Target, a MaoC/PaaZ C-terminal domain-containing protein from Micrococcales: MTTAPLRTPANTPELVPGASIGDWTRETGLDTWNRFAAVNDEFVPIHMDADAGRAAGMPGAFGQGNLLVSYLHAAVRNWMGESGRILEVSAQFRKPNTKGSITAGGTIIEVTGTDAGTEVLLELWLRDAAGADLAPGTARVLFA

Starting design, a 70-residue minibinder: PRLILRADEDGSVTDDPDVPVTVDFSDVPGEPAEIEVVIRMKDDRYFRLGLRLLKDALDEIRARGVIVLF

Predicted starting complex, target first:
């Protein structure tokens, strides 16, 4: 005689290797980066002022590295809903964010049963409109 | 440099041996730093603390004269 099947909470994603976490897209620009500077207490002129960005060798101001990590985290949080807990986010900062559309996404690489629950390893990317990956990364999520 | 940032429950930045304290500024003088970040947290509610730790680490790297475009 089997026990009752394991119940999953509503809105729990299906946890299978190869599955996509879905696309998470935002439009970014100078107002985005100034707002983020205020919210994150991160007043670094190259991210806020076009002249400072140009003095640093860029076409103008550009997005923060913290913003890249924040978008990866947000994409994971959006996918996992209330069912998961993010334990780790990693990223390589490959290319700064410039004005335009930026899309986070990822796939499940590994699903592991543990005493604490189901641990999921994600591969992540953050792509600009040209398709360049600004911040290849990973996340570890626990579904208890 | 590889930055490992612990946003644990108490939120302290410690002398964690896994946090890289050495940045190789001599490999490519005048070139922007290559940065890899790992933020570890008890759960996603501590993510903002992780961002603060990253900001502080990047500020320190800049203070040492390293070009940081992030």
């Amino acid at each position: 005689m089997t026990t009752a099947p394991l119940r999953t909470p509503a809105n729990t994603p299906e946890l299978v290797p190869g599955a996509s976490i879905g696309d998470w897209t935002r439009e970014t620009g100078l107002d985005t980066w100034n707002r983020f500077a205020a919210v994150n207490d991160e007043f670094v002129p190259i991210h806020m002022d076009a002249d400072a960005g140009r003095a640093a060798g860029m076409p103008g101001a550009f997005g923060q590295g913290n913003l890249l990590v924040s978008y990866l985290h947000a994409a994971v949080r959006n996918w996992m809903g209330e069912s998961g807990r993010i334990l780790e986010v990693s990223a390589q900062f490959r290319k700064p964010n410039t004005k335009g559309s930026i899309t986070a996404g990822g796939t499940i690489i590994e699903v592991t049963g543990t005493d604490a629950g189901t641990e999921v390893l994600l591969e992540l990317w953050l792509r600009d409109a040209a398709g360049a990956d600004l911040a290849p990364g990973t996340a570890r999520v626990l579904f208890a | 440099p590889r930055l490992i940032l612990r946003a644990d429950e108490d939120g302290s930045v410690t002398d964690d041996p896994d946090v890289p304290v050495t940045v190789d500024f001599s490999d490519v003088p005048g070139e922007p730093a290559e940065i890899e970040v790992v933020i570890r947290m008890k759960d996603d509610r501590y993510f903002r603390l992780g961002l603060r730790l990253l900001k502080d680490a990047l500020d320190e790297i800049r203070a040492r004269g390293v070009i940081v475009l992030f």

The site combined an exposed strand of the target, running from R85 into the loop at F93, with the neighbouring helix from G65 to R77 and nearby loops. The binder's third strand, I35 to M41, paired with the target strand through backbone hydrogen bonds. Its helix lay against the target helix, and its C-terminal L69 and F70 reached the target's F62 and P96. All structures and binding changes here came from a computational model of the interface, not from measurement. Each mutant was made from the incumbent, the best design up to that point, and compared with it.

## Mutant 1: L51Y

L51, on the binder's helix, packed against the target's N66. Introduced into this binder, L51Y was predicted to be a major setback for binding. The mutant had no reliable docking position, so its contacts could not be read. A long aromatic side chain may not have fitted the space that leucine filled between the helices.

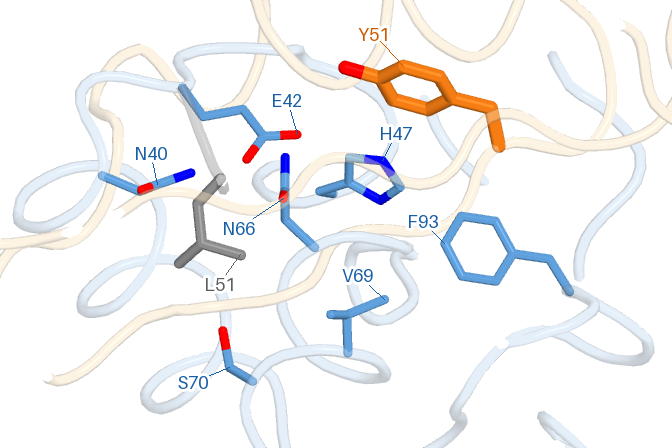
L51Y overlaid on the earlier pose near target N66, V69 and S70, with the old side chain gray, the new one orange and target residues blue. Dashes in these pictures mark polar contacts in a single prediction; the text goes by what most predictions agree on, which may be fewer bonds.

## Mutant 2: D43I

D43, in the loop joining the binder's third strand to its helix, rested against the target's R85. The D43I variant, modelled in complex with the target, was seemingly a far weaker binder, and its placement was uncertain. Aspartate suits a positively charged neighbour and often stabilizes the start of a helix, and isoleucine probably served neither role.

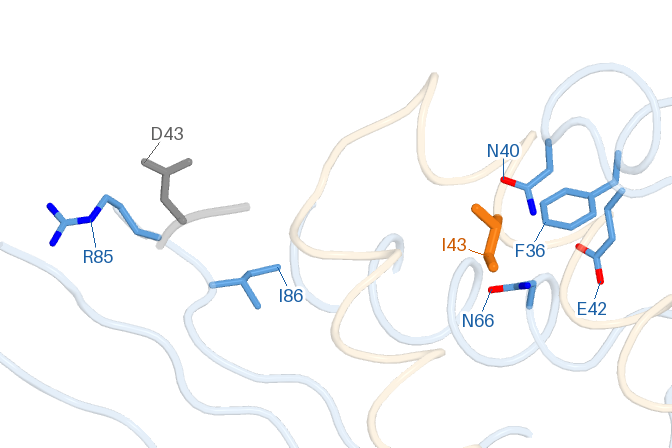
D43I overlaid on the earlier pose, with target R85 and I86 among the residues drawn.

## Mutant 3: D44F

D44, at the start of the binder's helix, formed a salt bridge with the target's R77 and both packed against and hydrogen-bonded to target I86. D44F was predicted to render the binder much less potent at binding the target. No dependable complex emerged. Phenylalanine cannot form the salt bridge, a likely cause, though its bulk may have contributed.

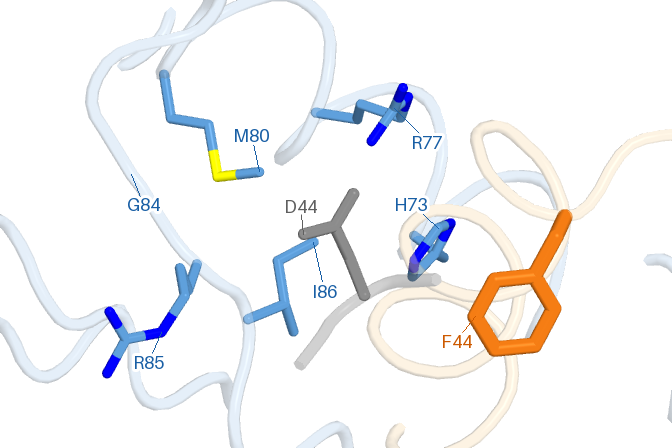
D44F overlaid on the earlier pose near target H73, R77 and I86.

## Mutant 4: V66I

V66, in the binder's C-terminal loop, had no lasting contact with the target. Introduced into this binder, V66I was a predicted improvement for binding and became the incumbent. The isoleucine also stayed off the target, so the contacts did not explain the gain. Its extra carbon may have helped pack the tail against the rest of the binder.

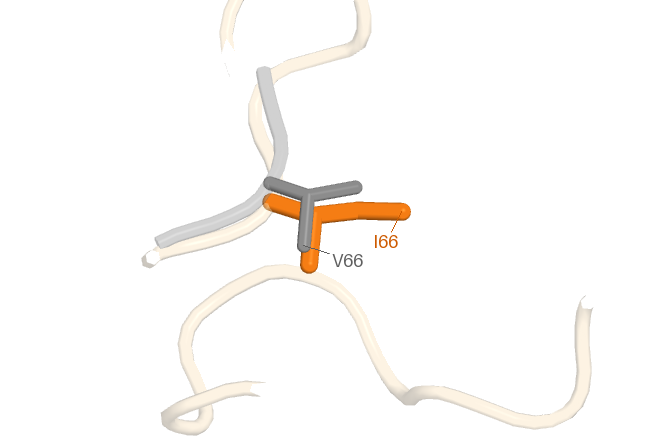
V66I, with no target residue close enough to draw.

## Mutant 5: R48L

R48, on the binder's helix, hydrogen-bonded to the backbone of the target's V39. The modelled R48L variant was seemingly no different as a binder and was not kept. Leucine only grazed target N40, but the binder's R52, one turn along, now bonded to the V39 backbone and also bonded to and packed against N40. This second arginine appeared to compensate for the first.

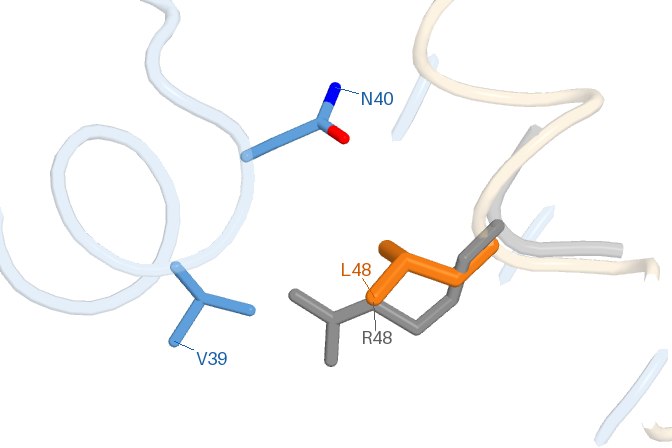
R48L beside target V39 and N40.

## Mutant 6: I35V

I35, on the binder's pairing strand, packed against the target's F93 and shared a backbone hydrogen bond with it. I35V left the binder's predicted potency about the same, and the incumbent stood. Valine preserved both interactions, and binder I39 picked up a contact with target V69. The smaller side chain, also β-branched and well suited to a strand, was apparently sufficient.

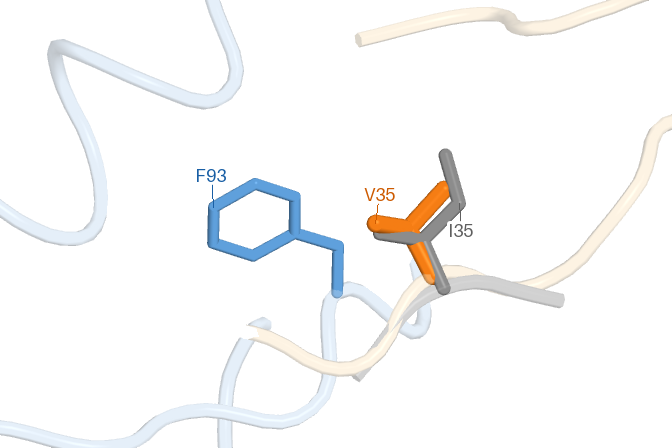
I35V beside target F93.

## Mutant 7: I39D

I39, further along the same binder strand, formed a backbone hydrogen bond with the target's V89. Introduced into this binder, I39D was a severe setback for predicted binding, and the model could not settle on a complex. Aspartate could in principle make the same backbone bond, but it is a poor strand former and probably put a charge into nonpolar surroundings.

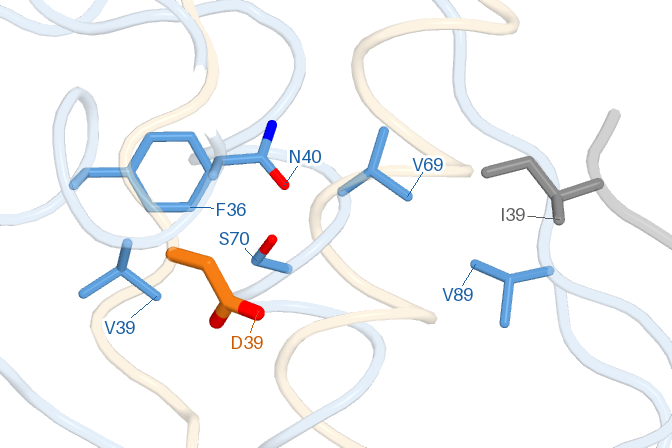
I39D overlaid on the earlier pose near target V69, S70 and V89.

## Mutant 8: M41Y

M41, at the end of the binder's pairing strand, packed against the target's I86 and L87 and made a backbone hydrogen bond with L87. The M41Y variant, modelled with the target, was seemingly a much weaker binder. Tyrosine kept the backbone bond and the I86 contact and added a hydrogen bond to target H73, but no longer packed against L87. Binder D43 also lost target R85, and binder F70 lost a backbone bond to target H47. The rigid ring may have shifted the binder where flexible methionine had adapted.

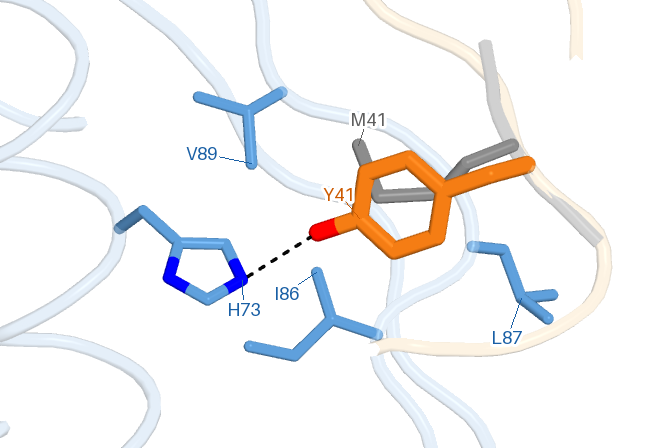
M41Y among target H73, I86, L87 and V89.

## Mutant 9: D8N

D8, in a loop near the binder's N-terminus, made no persistent contact with the target. D8N was predicted to render the binder more potent and joined V66I in the incumbent. Asparagine made none either, and binder L54 stopped packing against target F93, so the contacts offered no explanation. Removing a negative charge may have helped the fold or the overall electrostatics.

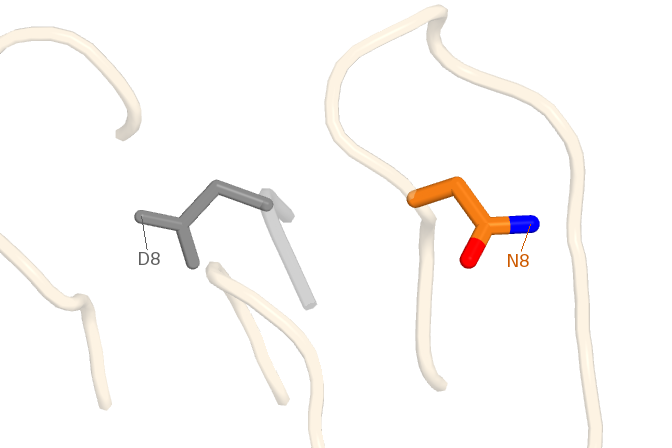
D8N, with the old binder overlaid on the new pose and no target residue near enough to draw.

## Mutant 10: E36D

E36, on the binder's pairing strand, packed against the target's Q92. Introduced into this binder, E36D was a computed setback for binding. Aspartate traded Q92 for a salt bridge with target R94, which binder E34 and I35 also engaged. Target V69 gained a contact with binder I39 and lost one with binder L51. The shorter side chain's poorer reach and weaker strand preference may have outweighed the new ion pair.

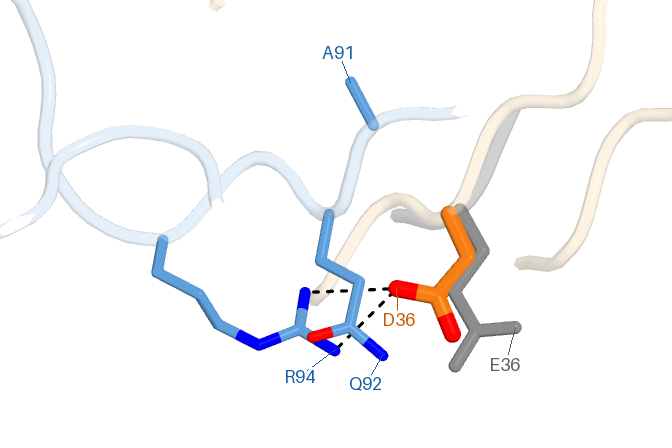
E36D beside target A91, Q92 and R94.

## Mutant 11: I35L

The binder's I35 still made its backbone bond and side-chain contact with the target's F93. The I35L variant was seemingly a far weaker binder in the modelled complex. Leucine kept the bond but lost the packing, and binder F70 came away from target G65, L68 and R94. In this background, the altered branching appeared to disturb the cluster around F93, which both I35 and F70 had touched.

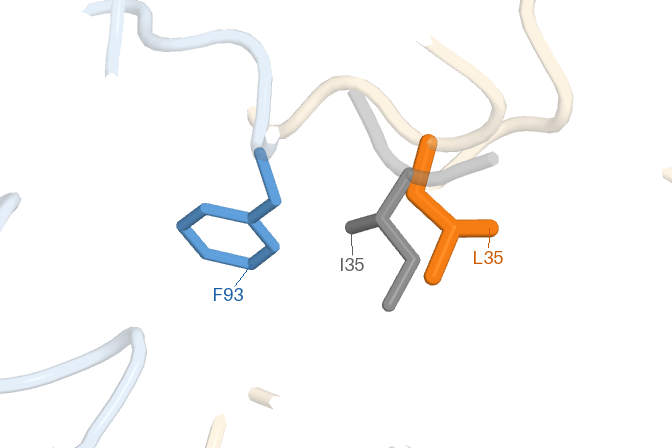
I35L beside target F93.

## Mutant 12: D44A

The binder's D44 paired with the target's R77 and packed against target I86. D44A was predicted to render the binder far less potent. Alanine merely brushed R77, while binder D43 lost target R85 and binder L51 lost target V69. With both a small and a large nonpolar replacement faring badly, the missing carboxylate was a likelier cause than crowding alone.

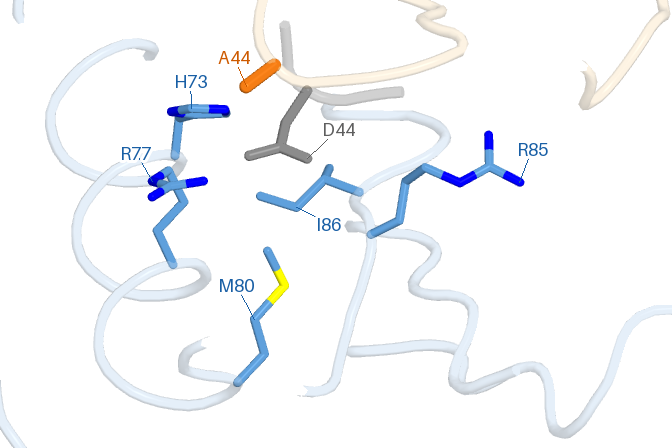
D44A near target H73, R77, R85 and I86.

## Mutant 13: R62F

R62, late in the binder's helix, packed against the target's V44. Introduced into this binder, R62F was a large predicted setback for binding. Phenylalanine found no stable contact with the target, binder L54 left target N66, and binder F70 left target L68. Arginine's long, flexible chain could probably reach V44 while keeping its tip in water, which a stiff ring could not.

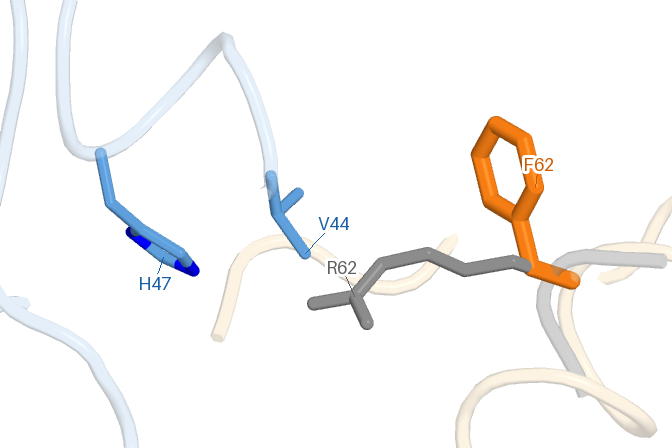
R62F near target V44 and H47.

## Mutant 14: L58S

L58, on the binder's helix, only lightly touched the target's E42 and N66. Modelled with the target, the L58S variant was seemingly a much weaker binder, with no trustworthy placement. Such faint contacts hardly accounted for so large a loss. Leucine may have supported the binder's own core and helix, a job for which small, polar serine is poorly suited.

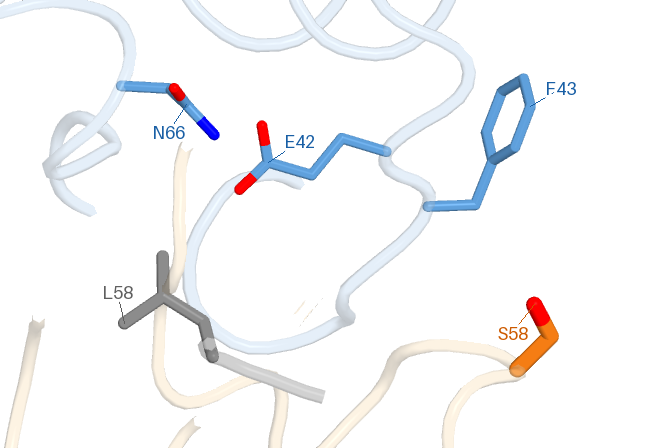
L58S overlaid on the earlier pose near target E42, F43 and N66.

## Mutant 15: L51I

In this incumbent, the binder's L51 packed against the target's N66 and V69. L51I was predicted to render the binder much less potent, and no convincing complex formed. Isoleucine matches leucine in size but branches closer to the backbone and is less comfortable in a helix. Together with L51Y, this suggested that the position depended on leucine's shape as well as its hydrophobicity.

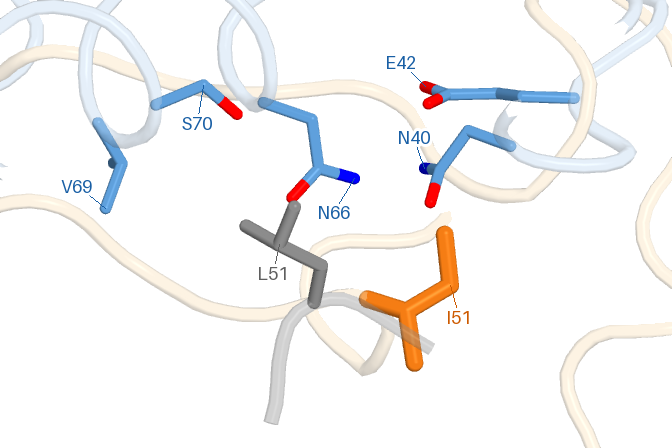
L51I overlaid on the earlier pose near target N66, V69 and S70.

## Mutant 16: F47N

F47, on the binder's helix, lay against V69, S70 and H73 of the target helix. Introduced into this binder, F47N was a major setback for computed binding and left the docking unresolved. Asparagine was probably too small and polar to cover the patch that the ring had buried.

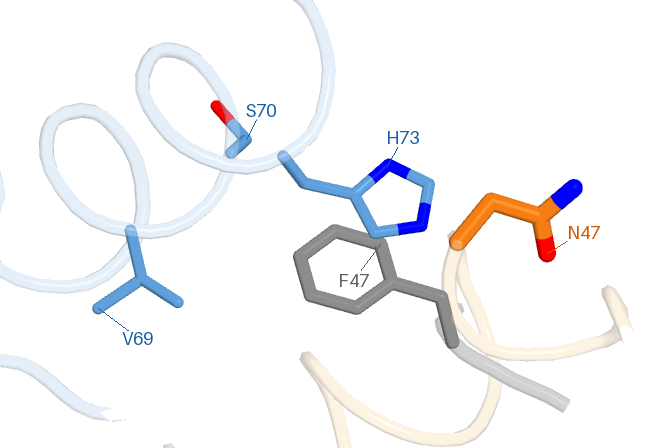
F47N with target V69, S70 and H73.

## Mutant 17: L69I

L69, the binder's penultimate residue, packed against the target's F62. The modelled L69I variant was seemingly no different as a binder and was not carried forward. Isoleucine held F62 and also reached target P96. Elsewhere, binder R52 bonded to the backbone of target N40, and binder L51 lost target N66. The tail apparently had room for a change of branching that helical position 51 had not tolerated.

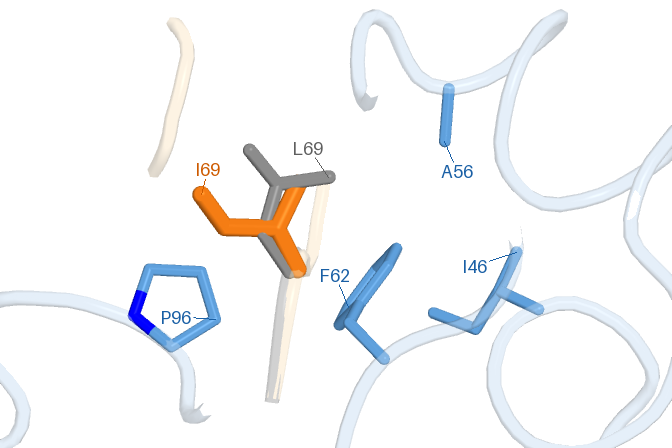
L69I among target I46, A56, F62 and P96.

## Mutant 18: P20E

P20, on the binder's second strand, had no regular contact with the target. P20E was predicted to render the binder more potent and became the incumbent. Glutamate also stayed clear of the target. Binder F70 gained a backbone hydrogen bond with target G65, while binder M41 lost its packing on target I86 and binder L51 lost target V69. These mixed shifts gave no clear cause, but replacing proline restores a backbone NH and may have steadied the strand.

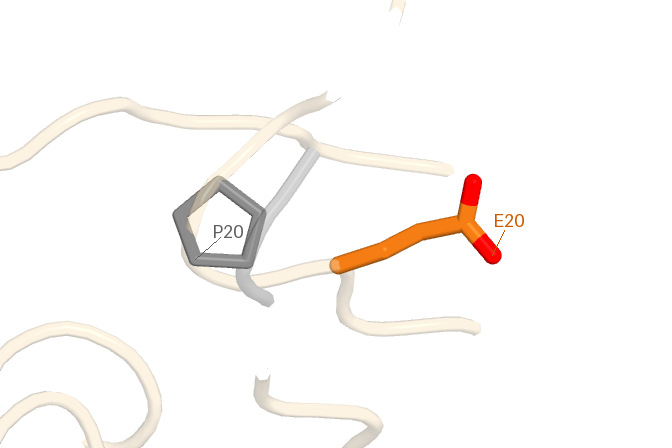
P20E, with the old binder overlaid on the new pose and no target residue within drawing range.

## Mutant 19: I35L

I35L was tried again, now with P20E present, and the binder's I35 again started out bonded to and packed against the target's F93. Introduced into this binder, I35L was predicted to be a neutral change and was not kept. This time leucine retained both interactions. Its earlier penalty therefore seemed to depend on the background, or on variability in the modelling, rather than on any strict exclusion of leucine.

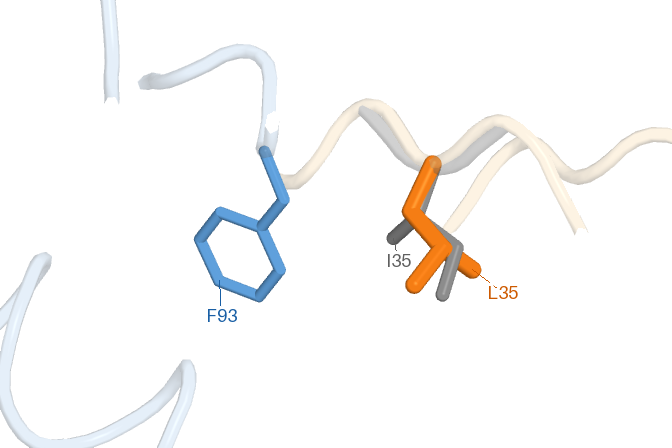
I35L in the P20E background, beside target F93.

## The best design

The best design carried D8N, P20E and V66I: PRLILRANEDGSVTDDPDVEVTVDFSDVPGEPAEIEVVIRMKDDRYFRLGLRLLKDALDEIRARGIIVLF

It was predicted to bind far better than the starting design, with a confidently modelled interface. None of the three mutated residues made steady contact with the target, so their benefit was presumably indirect.

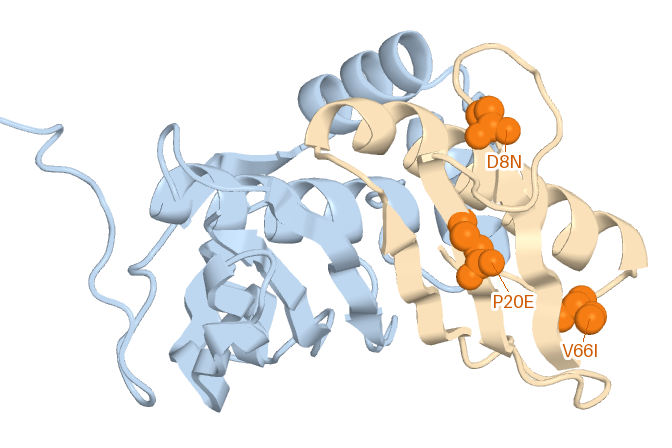
The final complex, with the target pale blue, the binder pale orange and the side chains that differ from the start as orange spheres.

## What the target wanted

The predictions favored a strand that paired binder residues 35, 37, 39 and 41 with the backbones of target F93, A91, V89 and L87. Isoleucine or valine suited position 35, with leucine less dependable. They preferred isoleucine to aspartate at 39, methionine to tyrosine at 41 and glutamate to aspartate at 36. Beside the target's R85 and R77, they favored aspartates at binder positions 43 and 44.

On the binder's helix, they favored aromatic F47 against target V69, S70 and H73, leucine at 51 and 58, and a long, flexible R62 against target V44. Binder R48 was replaceable, apparently because R52 could stand in. In the tail, position 69 accepted leucine or isoleucine against target F62. Binder F70 nestled among target G65, L68 and F93 to P96, although it was never varied, nor was the binder's R40, which formed a salt bridge with target E88.

The predictions argued against making the acidic anchors nonpolar, putting polar residues at the hydrophobic positions, and forcing rings into positions 41, 51 or 62. A new hydrogen bond or salt bridge did not make up for disturbed packing. They favored preserving this interface and seeking gains in the scaffold behind it.